Designing a minibinder for Brevibacterium phosphohistidine phosphatase

The target is phosphohistidine phosphatase from Brevibacterium: MPYLVIGRHAKADRPPVDDFDRPLTDGGFAEAARLGEFLTDYPLDCLISSAALRTMQTAQGVADAFAKAGTELEVRADGALYDSDVDDWVEVISTIPADSTGAYIVGHEPTVSEVITELCADFELNTKFRPSSIAIFDLPAWGVAAGGFPQPEIHCFRE

The starting binder is: QSFDEELEKGFESIQKGIDELKNIPSLGQRKLQAQVLEGAFEHLVKKYKKYNLNNGLISEEEFEEKLKEFEKKKEEYKKEIKEKLK

Predicted structure:
């Protein structure tokens, strides 16, 4: 019944700055806006992001779309999702409020793909998980064990 | 020999980011960057734990003592950030 949306940040620029501070490109901001508009069809009430600038900007694009649709959502930065592994993601998922109707969590490759395939053991990701890609899980409850997740829907907003 | 050089580099990088917050004219973008800086601190603490506690270089009690120091530093950073956000 709750939705869990797991995604990779939108297209990021490569200026000569620390990786943590890499921003989205203009195209990346457009991807985040399209992603956000799409996600307004889901009852999301929890937005969580790795603390890198590019993931925060992606999540802010989602928050902006919800605000335009009449729902104010705050982005929760979580430094544990930067340079993370599957266990870090499982821990962050456990922090989602039990009464949440849906959450969006954005992070980085290759970890996002690893998390998706660990959560749904029978899922084969046979396409690249490109910037702005999401996997949508329609869960029976928040307490589903890793490996037992249902098949996700995959979407990408690069176009 | 421990994680000290990495901690010092991390603190210097975060402090530089805080000092430069005022250079971001948009308040919304400045607030977003402030969250990035707070997250960088959290990541630095995660790295410290990984290299020291998880590798058995310090005990859980020693890590808990270090966490108190990290919490104090975190509050100092939050105070400085708040000042930069007007």
């Amino acid at each position: 019944m709750p939705y869990l949306v797991i995604g990779r940040h939108a297209k990021a620029d490569r200026p000569p700055v620390d990786d943590f501070d890499r921003p989205l490109t203009d195209g990346g901001f457009a991807e985040a806006a399209r992603l956000g508009e799409f996600l307004t069809d889901y009852p999301l009430d929890c937005l969580i992001s790795s603390a890198a600038l590019r993931t925060m900007q992606t999540a802010q694009g989602v928050a902006d779309a919800f605000a335009k649709a009449g729902t104010e959502l705050e982005v929760r930065a979580d430094g544990a999702l930067y340079d993370s592994d599957v266990d870090d993601w499982v821990e962050v998922i456990s922090t989602i409020p039990a009464d949440s109707t849906g959450a969006y969590i954005v992070g980085h490759e290759p970890t996002v793909s690893e998390v998706i395939t660990e959560l749904c053991a029978d899922f084969e990701l046979n396409t690249k998980f490109r910037p702005s890609s999401i996997a949508i899980f329609d869960l029976p409850a928040w307490g589903v064990a890793a490996g037992g997740f249902p098949q996700p829907e995959i979407h990408c907003f690069r176009e | 020999q421990s994680f000290d050089e990495e901690l010092e580099k991390g603190f210097e990088s975060i402090q530089k980011g805080i000092d430069e917050l005022k250079n971001i004219p948009s308040l919304g973008q400045r607030k977003l960057q402030a969250q990035v800086l707070e997250g960088a601190f959290e990541h630095l603490v995660k790295k410290y734990k990984k290299y020291n506690l998880n590798n058995g270089l310090i005990s859980e009690e020693e890590f808990e003592e270090k966490l108190k120091e990290f919490e104090k530093k975190k509050e100092e950073y939050k105070k400085e950030i708040k000042e930069k956000l007007k």

Every structure and every effect on binding described here is predicted by computation, and none is measured.

Round 1. What happens when V36A and A40V are made together in the binder's second helix? Prediction: binding is greatly reduced, and the starting design remains the running best. In that design, Val36 rests against the target's Phe20, Leu53 and Met56, and Ala40 also touches Phe20. The variant cannot be placed reliably on the target. Alanine may leave this hydrophobic patch underfilled, or the branched valine may fit poorly at position 40, but the two effects cannot be separated.

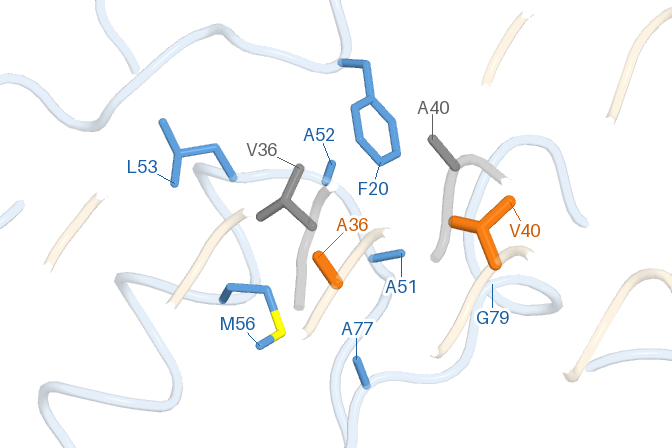
V36A and A40V near target Phe20, Leu53 and Met56, with old side chains in gray, new ones in orange and target residues in blue. Throughout, dashed lines are the polar contacts of just the one model drawn; only those that persist from model to model count as bonds in the text.

Round 2. How does the same helix respond to L32Y with V36I? Prediction: the variant binds far more weakly and is dropped. The binder's Leu32 lies against target Met56, Gln57 and Gln60, next to the patch that Val36 covers. Both replacements add bulk, and no convincing complex emerges. One or both side chains may be too large for a close fit against this target helix.

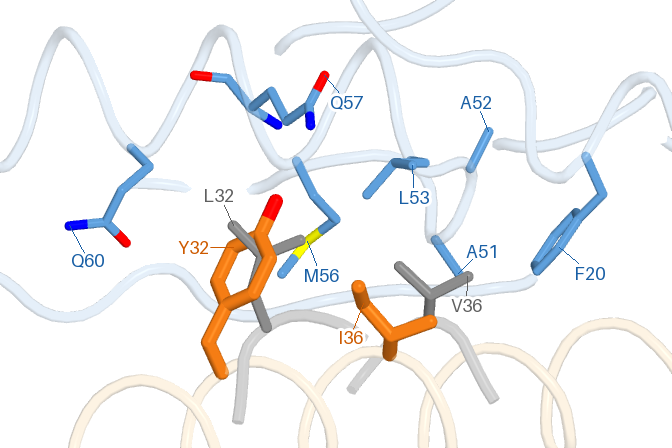
L32Y and V36I beside target Phe20, Leu53, Met56, Gln57 and Gln60.

Round 3. What does Q35I, also in the second helix, do alone? Prediction: binding falls steeply, so glutamine stays. The binder's Gln35 leans on target Met56 and hydrogen bonds to the backbone of target Val75. Isoleucine might suit a methionine neighbor, but its side chain cannot form that bond, and the binder no longer has a well-defined position. The amide, or the reach of glutamine, probably matters here.

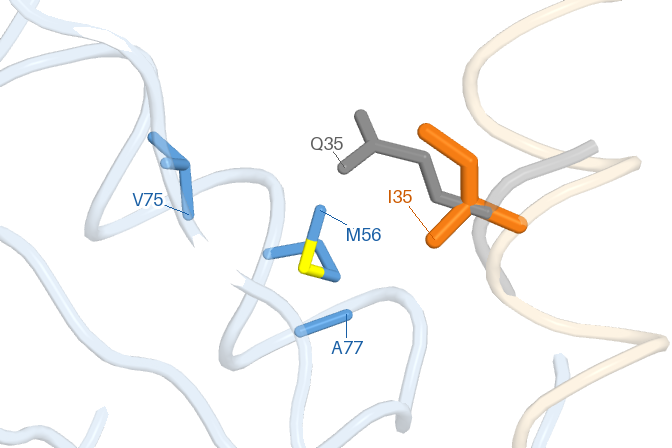
Q35I with target Met56, Val75 and Ala77.

Round 4. What if V36I is paired with E42H, farther along the helix? Prediction: binding is much weaker, and neither replacement is kept. The binder's Glu42 hydrogen bonds to the backbone of target Gly79, although it sits near the like charge of target Asp78. Histidine would remove that repulsion, yet the variant has no dependable bound structure. Two unsuccessful pairs now share V36I, which casts suspicion on isoleucine without isolating its effect.

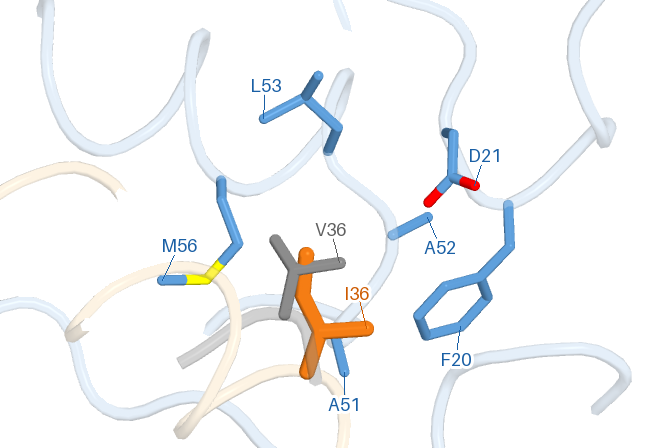
V36I among target Phe20, Leu53 and Met56.

Round 5. How does the design fare with A40K in the second helix? Prediction: binding is improved, and this becomes the running best. Like the alanine before it, Lys40 contacts target Phe20, but it also reaches target Asp21 to form a salt bridge. The binder's His43 gains contact with Phe20 too. Lysine plausibly suits this spot because its carbon chain can lie along the aromatic ring while its positive tip meets an acidic neighbor.

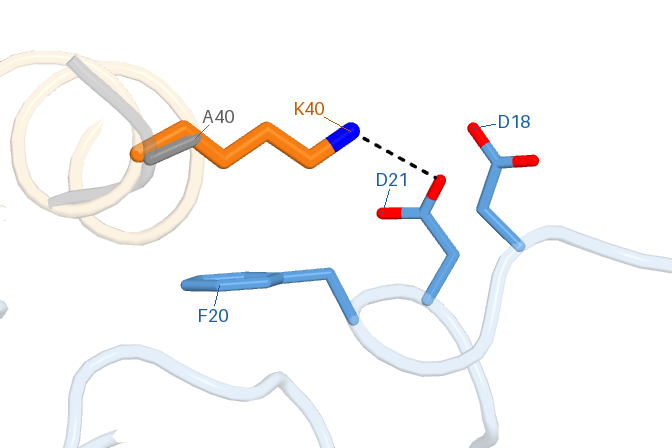
A40K next to target Asp18, Phe20 and Asp21.

Round 6. With Lys40 carried forward, what follows from L32K? Prediction: a large loss of binding, so the running best stands. In the current model, binder Leu32 touches target Leu53, Met56, Gln57 and Gln60, whereas Lys32 retains only Gln60. The new charge finds no salt bridge, and the lost hydrophobic packing is the likely cost.

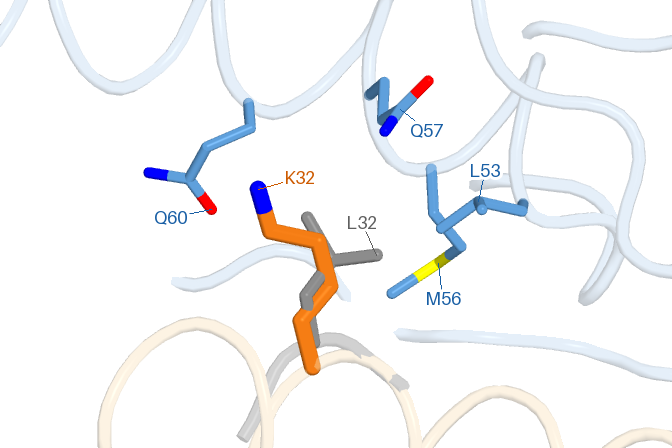
L32K facing target Leu53, Met56, Gln57 and Gln60.

Round 7. What is the effect of G39S in the second helix? Prediction: the design binds much more weakly, and glycine is retained. The binder's Gly39 only grazes target Phe20, Ala51 and Gly79, while Ser39 sits against Ala51. Binder Lys40 gains a salt bridge to target Asp18, but Glu42 loses both its bond to target Gly79 and its closeness to Asp78. Even a small side chain here may nudge the helix out of place.

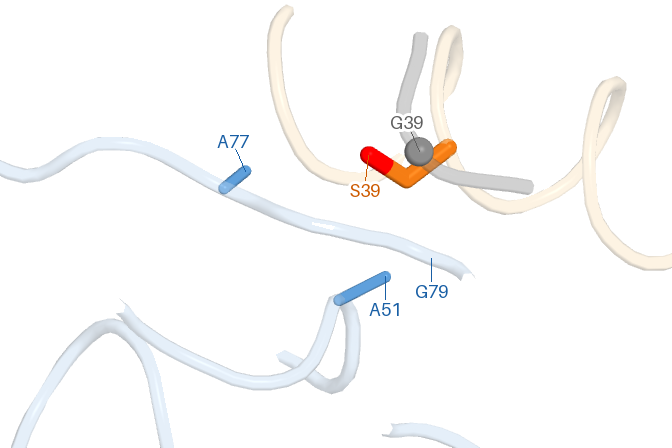
G39S near target Ala51, Ala77 and Gly79.

Round 8. What comes of combining K40A with E42D? Prediction: binding is sharply reduced, and the pair is discarded. Binder Ala40 still touches target Phe20, but the salt bridge to Asp21 disappears, as does the contact between binder His43 and Phe20. Asp42, one carbon shorter than glutamate, loses the bond to target Gly79 and finds no lasting partner. Undoing round 5 probably explains part of the drop, and the shorter acid may add to it.

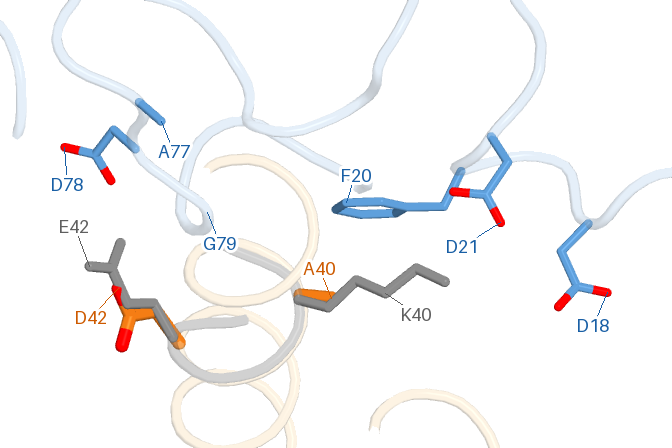
K40A and E42D with target Phe20, Asp21, Asp78 and Gly79.

Round 9. How do Q35H and V36E act together? Prediction: the variant binds far more weakly and is set aside. It has no trustworthy bound arrangement, so only the old contacts offer clues. Glutamate would bring a charge into the hydrophobic patch of target Phe20, Leu53 and Met56, and histidine may not reproduce the bond from binder Gln35 to target Val75. Either could be responsible.

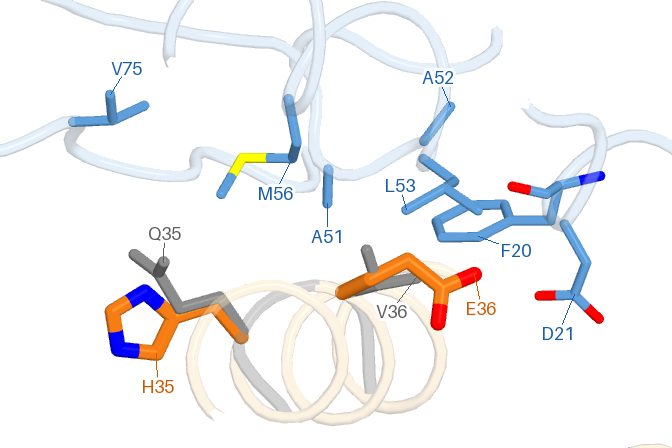
Q35H and V36E beside target Phe20, Leu53, Met56 and Val75.

Round 10. Where do V36W and H43V, both in the second helix, take the design? Prediction: binding drops greatly, leaving the running best as it is. Binder Trp36 touches target Phe20, Asp21, Ala52 and Leu53 and hydrogen bonds to the Ala51 backbone, but gives up Met56. Binder Val43 keeps histidine's packing against target Phe20, Gly79 and Tyr82 while losing its backbone hydrogen bonds to the latter two. Binder Lys46 picks up a bond to the Tyr82 backbone. The new contacts apparently fail to offset the lost ones or the strain of fitting tryptophan.

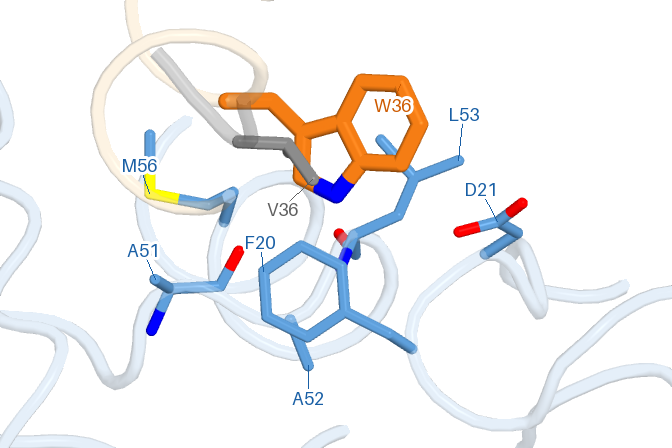
V36W among target Phe20, Asp21, Ala51, Ala52, Leu53 and Met56.

Round 11. What do Q33A and K40S do in the second helix? Prediction: they weaken binding severely, and neither carries forward. Binder Gln33 hydrogen bonds to target Asp21, the same acid that Lys40 pairs with. With both side chains shortened, the model cannot settle on a binding position. Leaving Asp21 without either partner is a plausible cause.

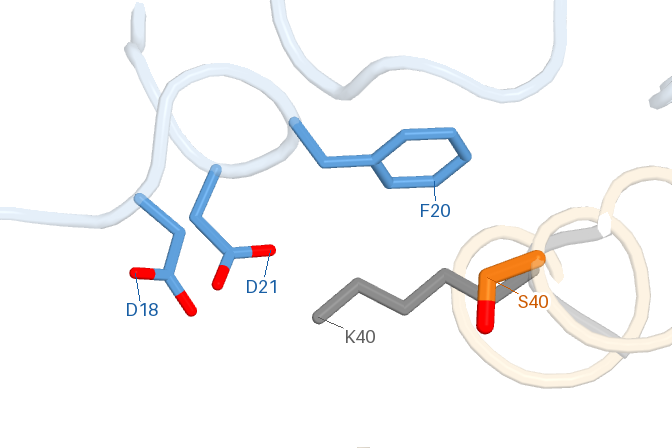
K40S near target Asp18, Phe20 and Asp21.

Round 12. How does L32H compare with the running best? Prediction: it binds much more weakly, so leucine stays. Binder His32 touches target Gln60 and hydrogen bonds to it, but loses leucine's contacts with Leu53, Met56 and Gln57. Binder Lys40 also gains a salt bridge to target Asp18. As in round 6, a polar side chain at position 32 seems a poor substitute for hydrophobic packing.

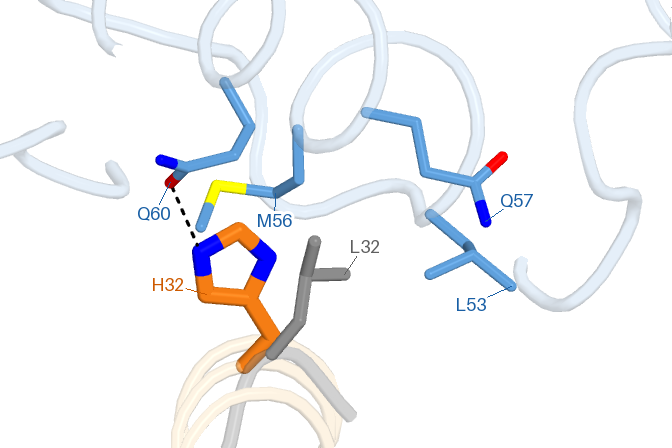
L32H opposite target Leu53, Met56, Gln57 and Gln60.

Round 13. What results from H43Y with K46H in the second helix? Prediction: the design binds more tightly and becomes the running best. Binder Tyr43 loses histidine's backbone hydrogen bonds but keeps its packing against target Phe20, Gly79 and Tyr82 and extends to Asp83. Binder His46 still rests on target Ala80, without lysine's bond to that backbone, and meets target Asp88 through a hydrogen bond instead of a salt bridge. Elsewhere, binder Lys47 pairs with target Asp83, and binder Glu42 is no longer close to target Asp78. Broader aromatic packing and a better arrangement of charges may both help, though neither replacement can take sole credit.

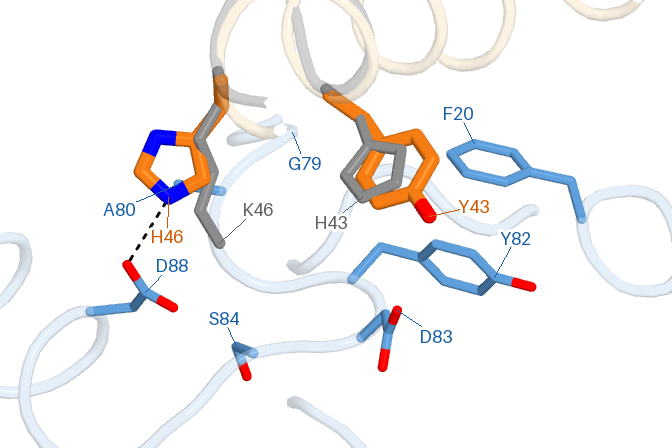
H43Y and K46H with target Phe20, Gly79, Ala80, Tyr82, Asp83 and Asp88.

Round 14. With Lys40, Tyr43 and His46 in place, what happens on adding G17K in the first helix and Q33L in the second? Prediction: binding is essentially unchanged, and the pair is not adopted. Binder Lys17 forms a salt bridge to target Asp21, where glycine has no regular contact. Binder Leu33 trades glutamine's bond to Asp21 for packing against target Leu53, and binder Leu32 loses touch with target Gln60. The gains and losses may cancel, with Asp21 simply changing partners.

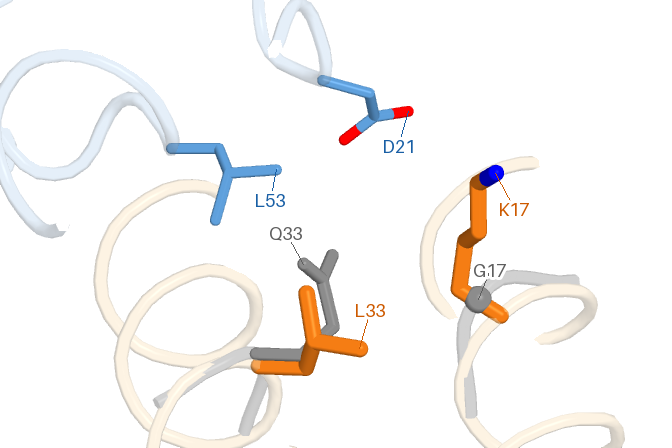
G17K and Q33L beside target Asp21 and Leu53.

Round 15. What about L27K and F41H in the second helix? Prediction: binding stays about level, so the running best holds. Neither position has a consistent target contact before or after, which may explain the indifference. Binder Glu42 again approaches target Asp78, and binder Lys47 loses its salt bridge to target Asp83, suggesting that neither of these charge interactions is decisive.

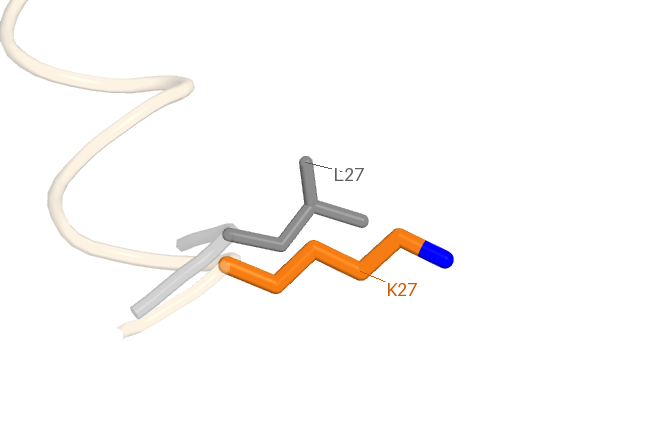
L27K, with no target residue near enough to be drawn.

Round 16. How does G17K fare alongside E80Q in the binder's third helix? Prediction: there is no appreciable change in binding, and neither replacement is kept. Binder Lys17 again reaches target Asp21, while position 80 makes no sustained target contact as either residue. The added salt bridge brings no evident benefit, and the contacts alone do not say why.

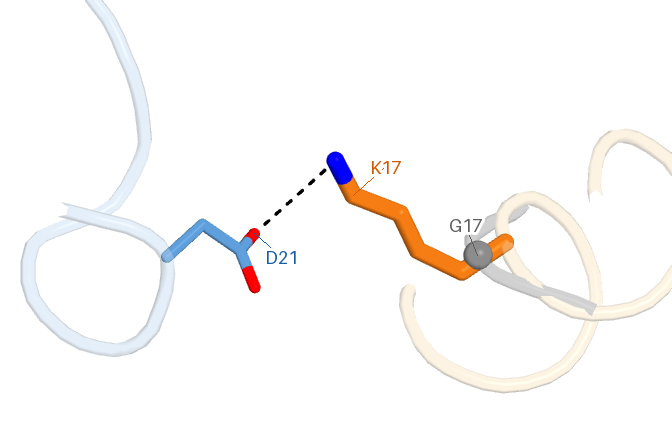
G17K next to target Asp21.

The best design overall comes from round 13 and carries A40K, H43Y and K46H. It is predicted to bind far more tightly than the start, and its interface is modelled with confidence.

Its sequence is: QSFDEELEKGFESIQKGIDELKNIPSLGQRKLQAQVLEGKFEYLVHKYKKYNLNNGLISEEEFEEKLKEFEKKKEEYKKEIKEKLK

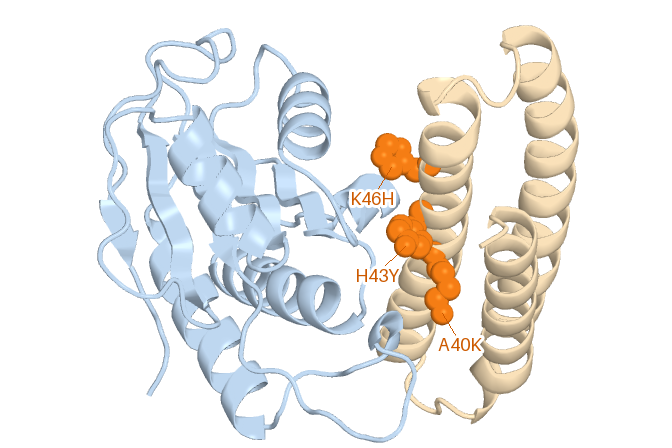
The whole final complex, with the target in pale blue, the binder in pale orange and the side chains changed by A40K, H43Y and K46H as orange spheres.

For this target, the predictions favor a binder whose second helix carries most of the interface. Leu32 and Val36 supply moderately sized hydrophobic side chains for the target surface around Phe20, Leu53, Met56 and Gln60. Binder Gln35 and Glu42 supply polar groups with enough reach for the target backbone at Val75 and Gly79, and Gly39 appears to leave room for a close approach.

At binder position 40 the predictions favor lysine, which lies on target Phe20, although its salt bridge to Asp21 is absent from the final model, where binder Gln33 hydrogen bonds to that acid. Tyr43 and His46 are favored as a pair, offering an aromatic ring for target Phe20 and Tyr82 and a hydrogen bond for Asp88. Around this core, binder Ser13 bonds to target Asp18, and binder Lys47 and Lys50 meet the target's acidic cluster of Asp83, Asp85 and Asp88, though these three binder positions are not tested by replacement.

The predictions argue against lysine or histidine at binder position 32, isoleucine at 35 and serine at 39. With less certainty, because the replacements come in pairs, they also discourage resizing or charging Val36, shortening Glu42, and leaving target Asp21 without a partner.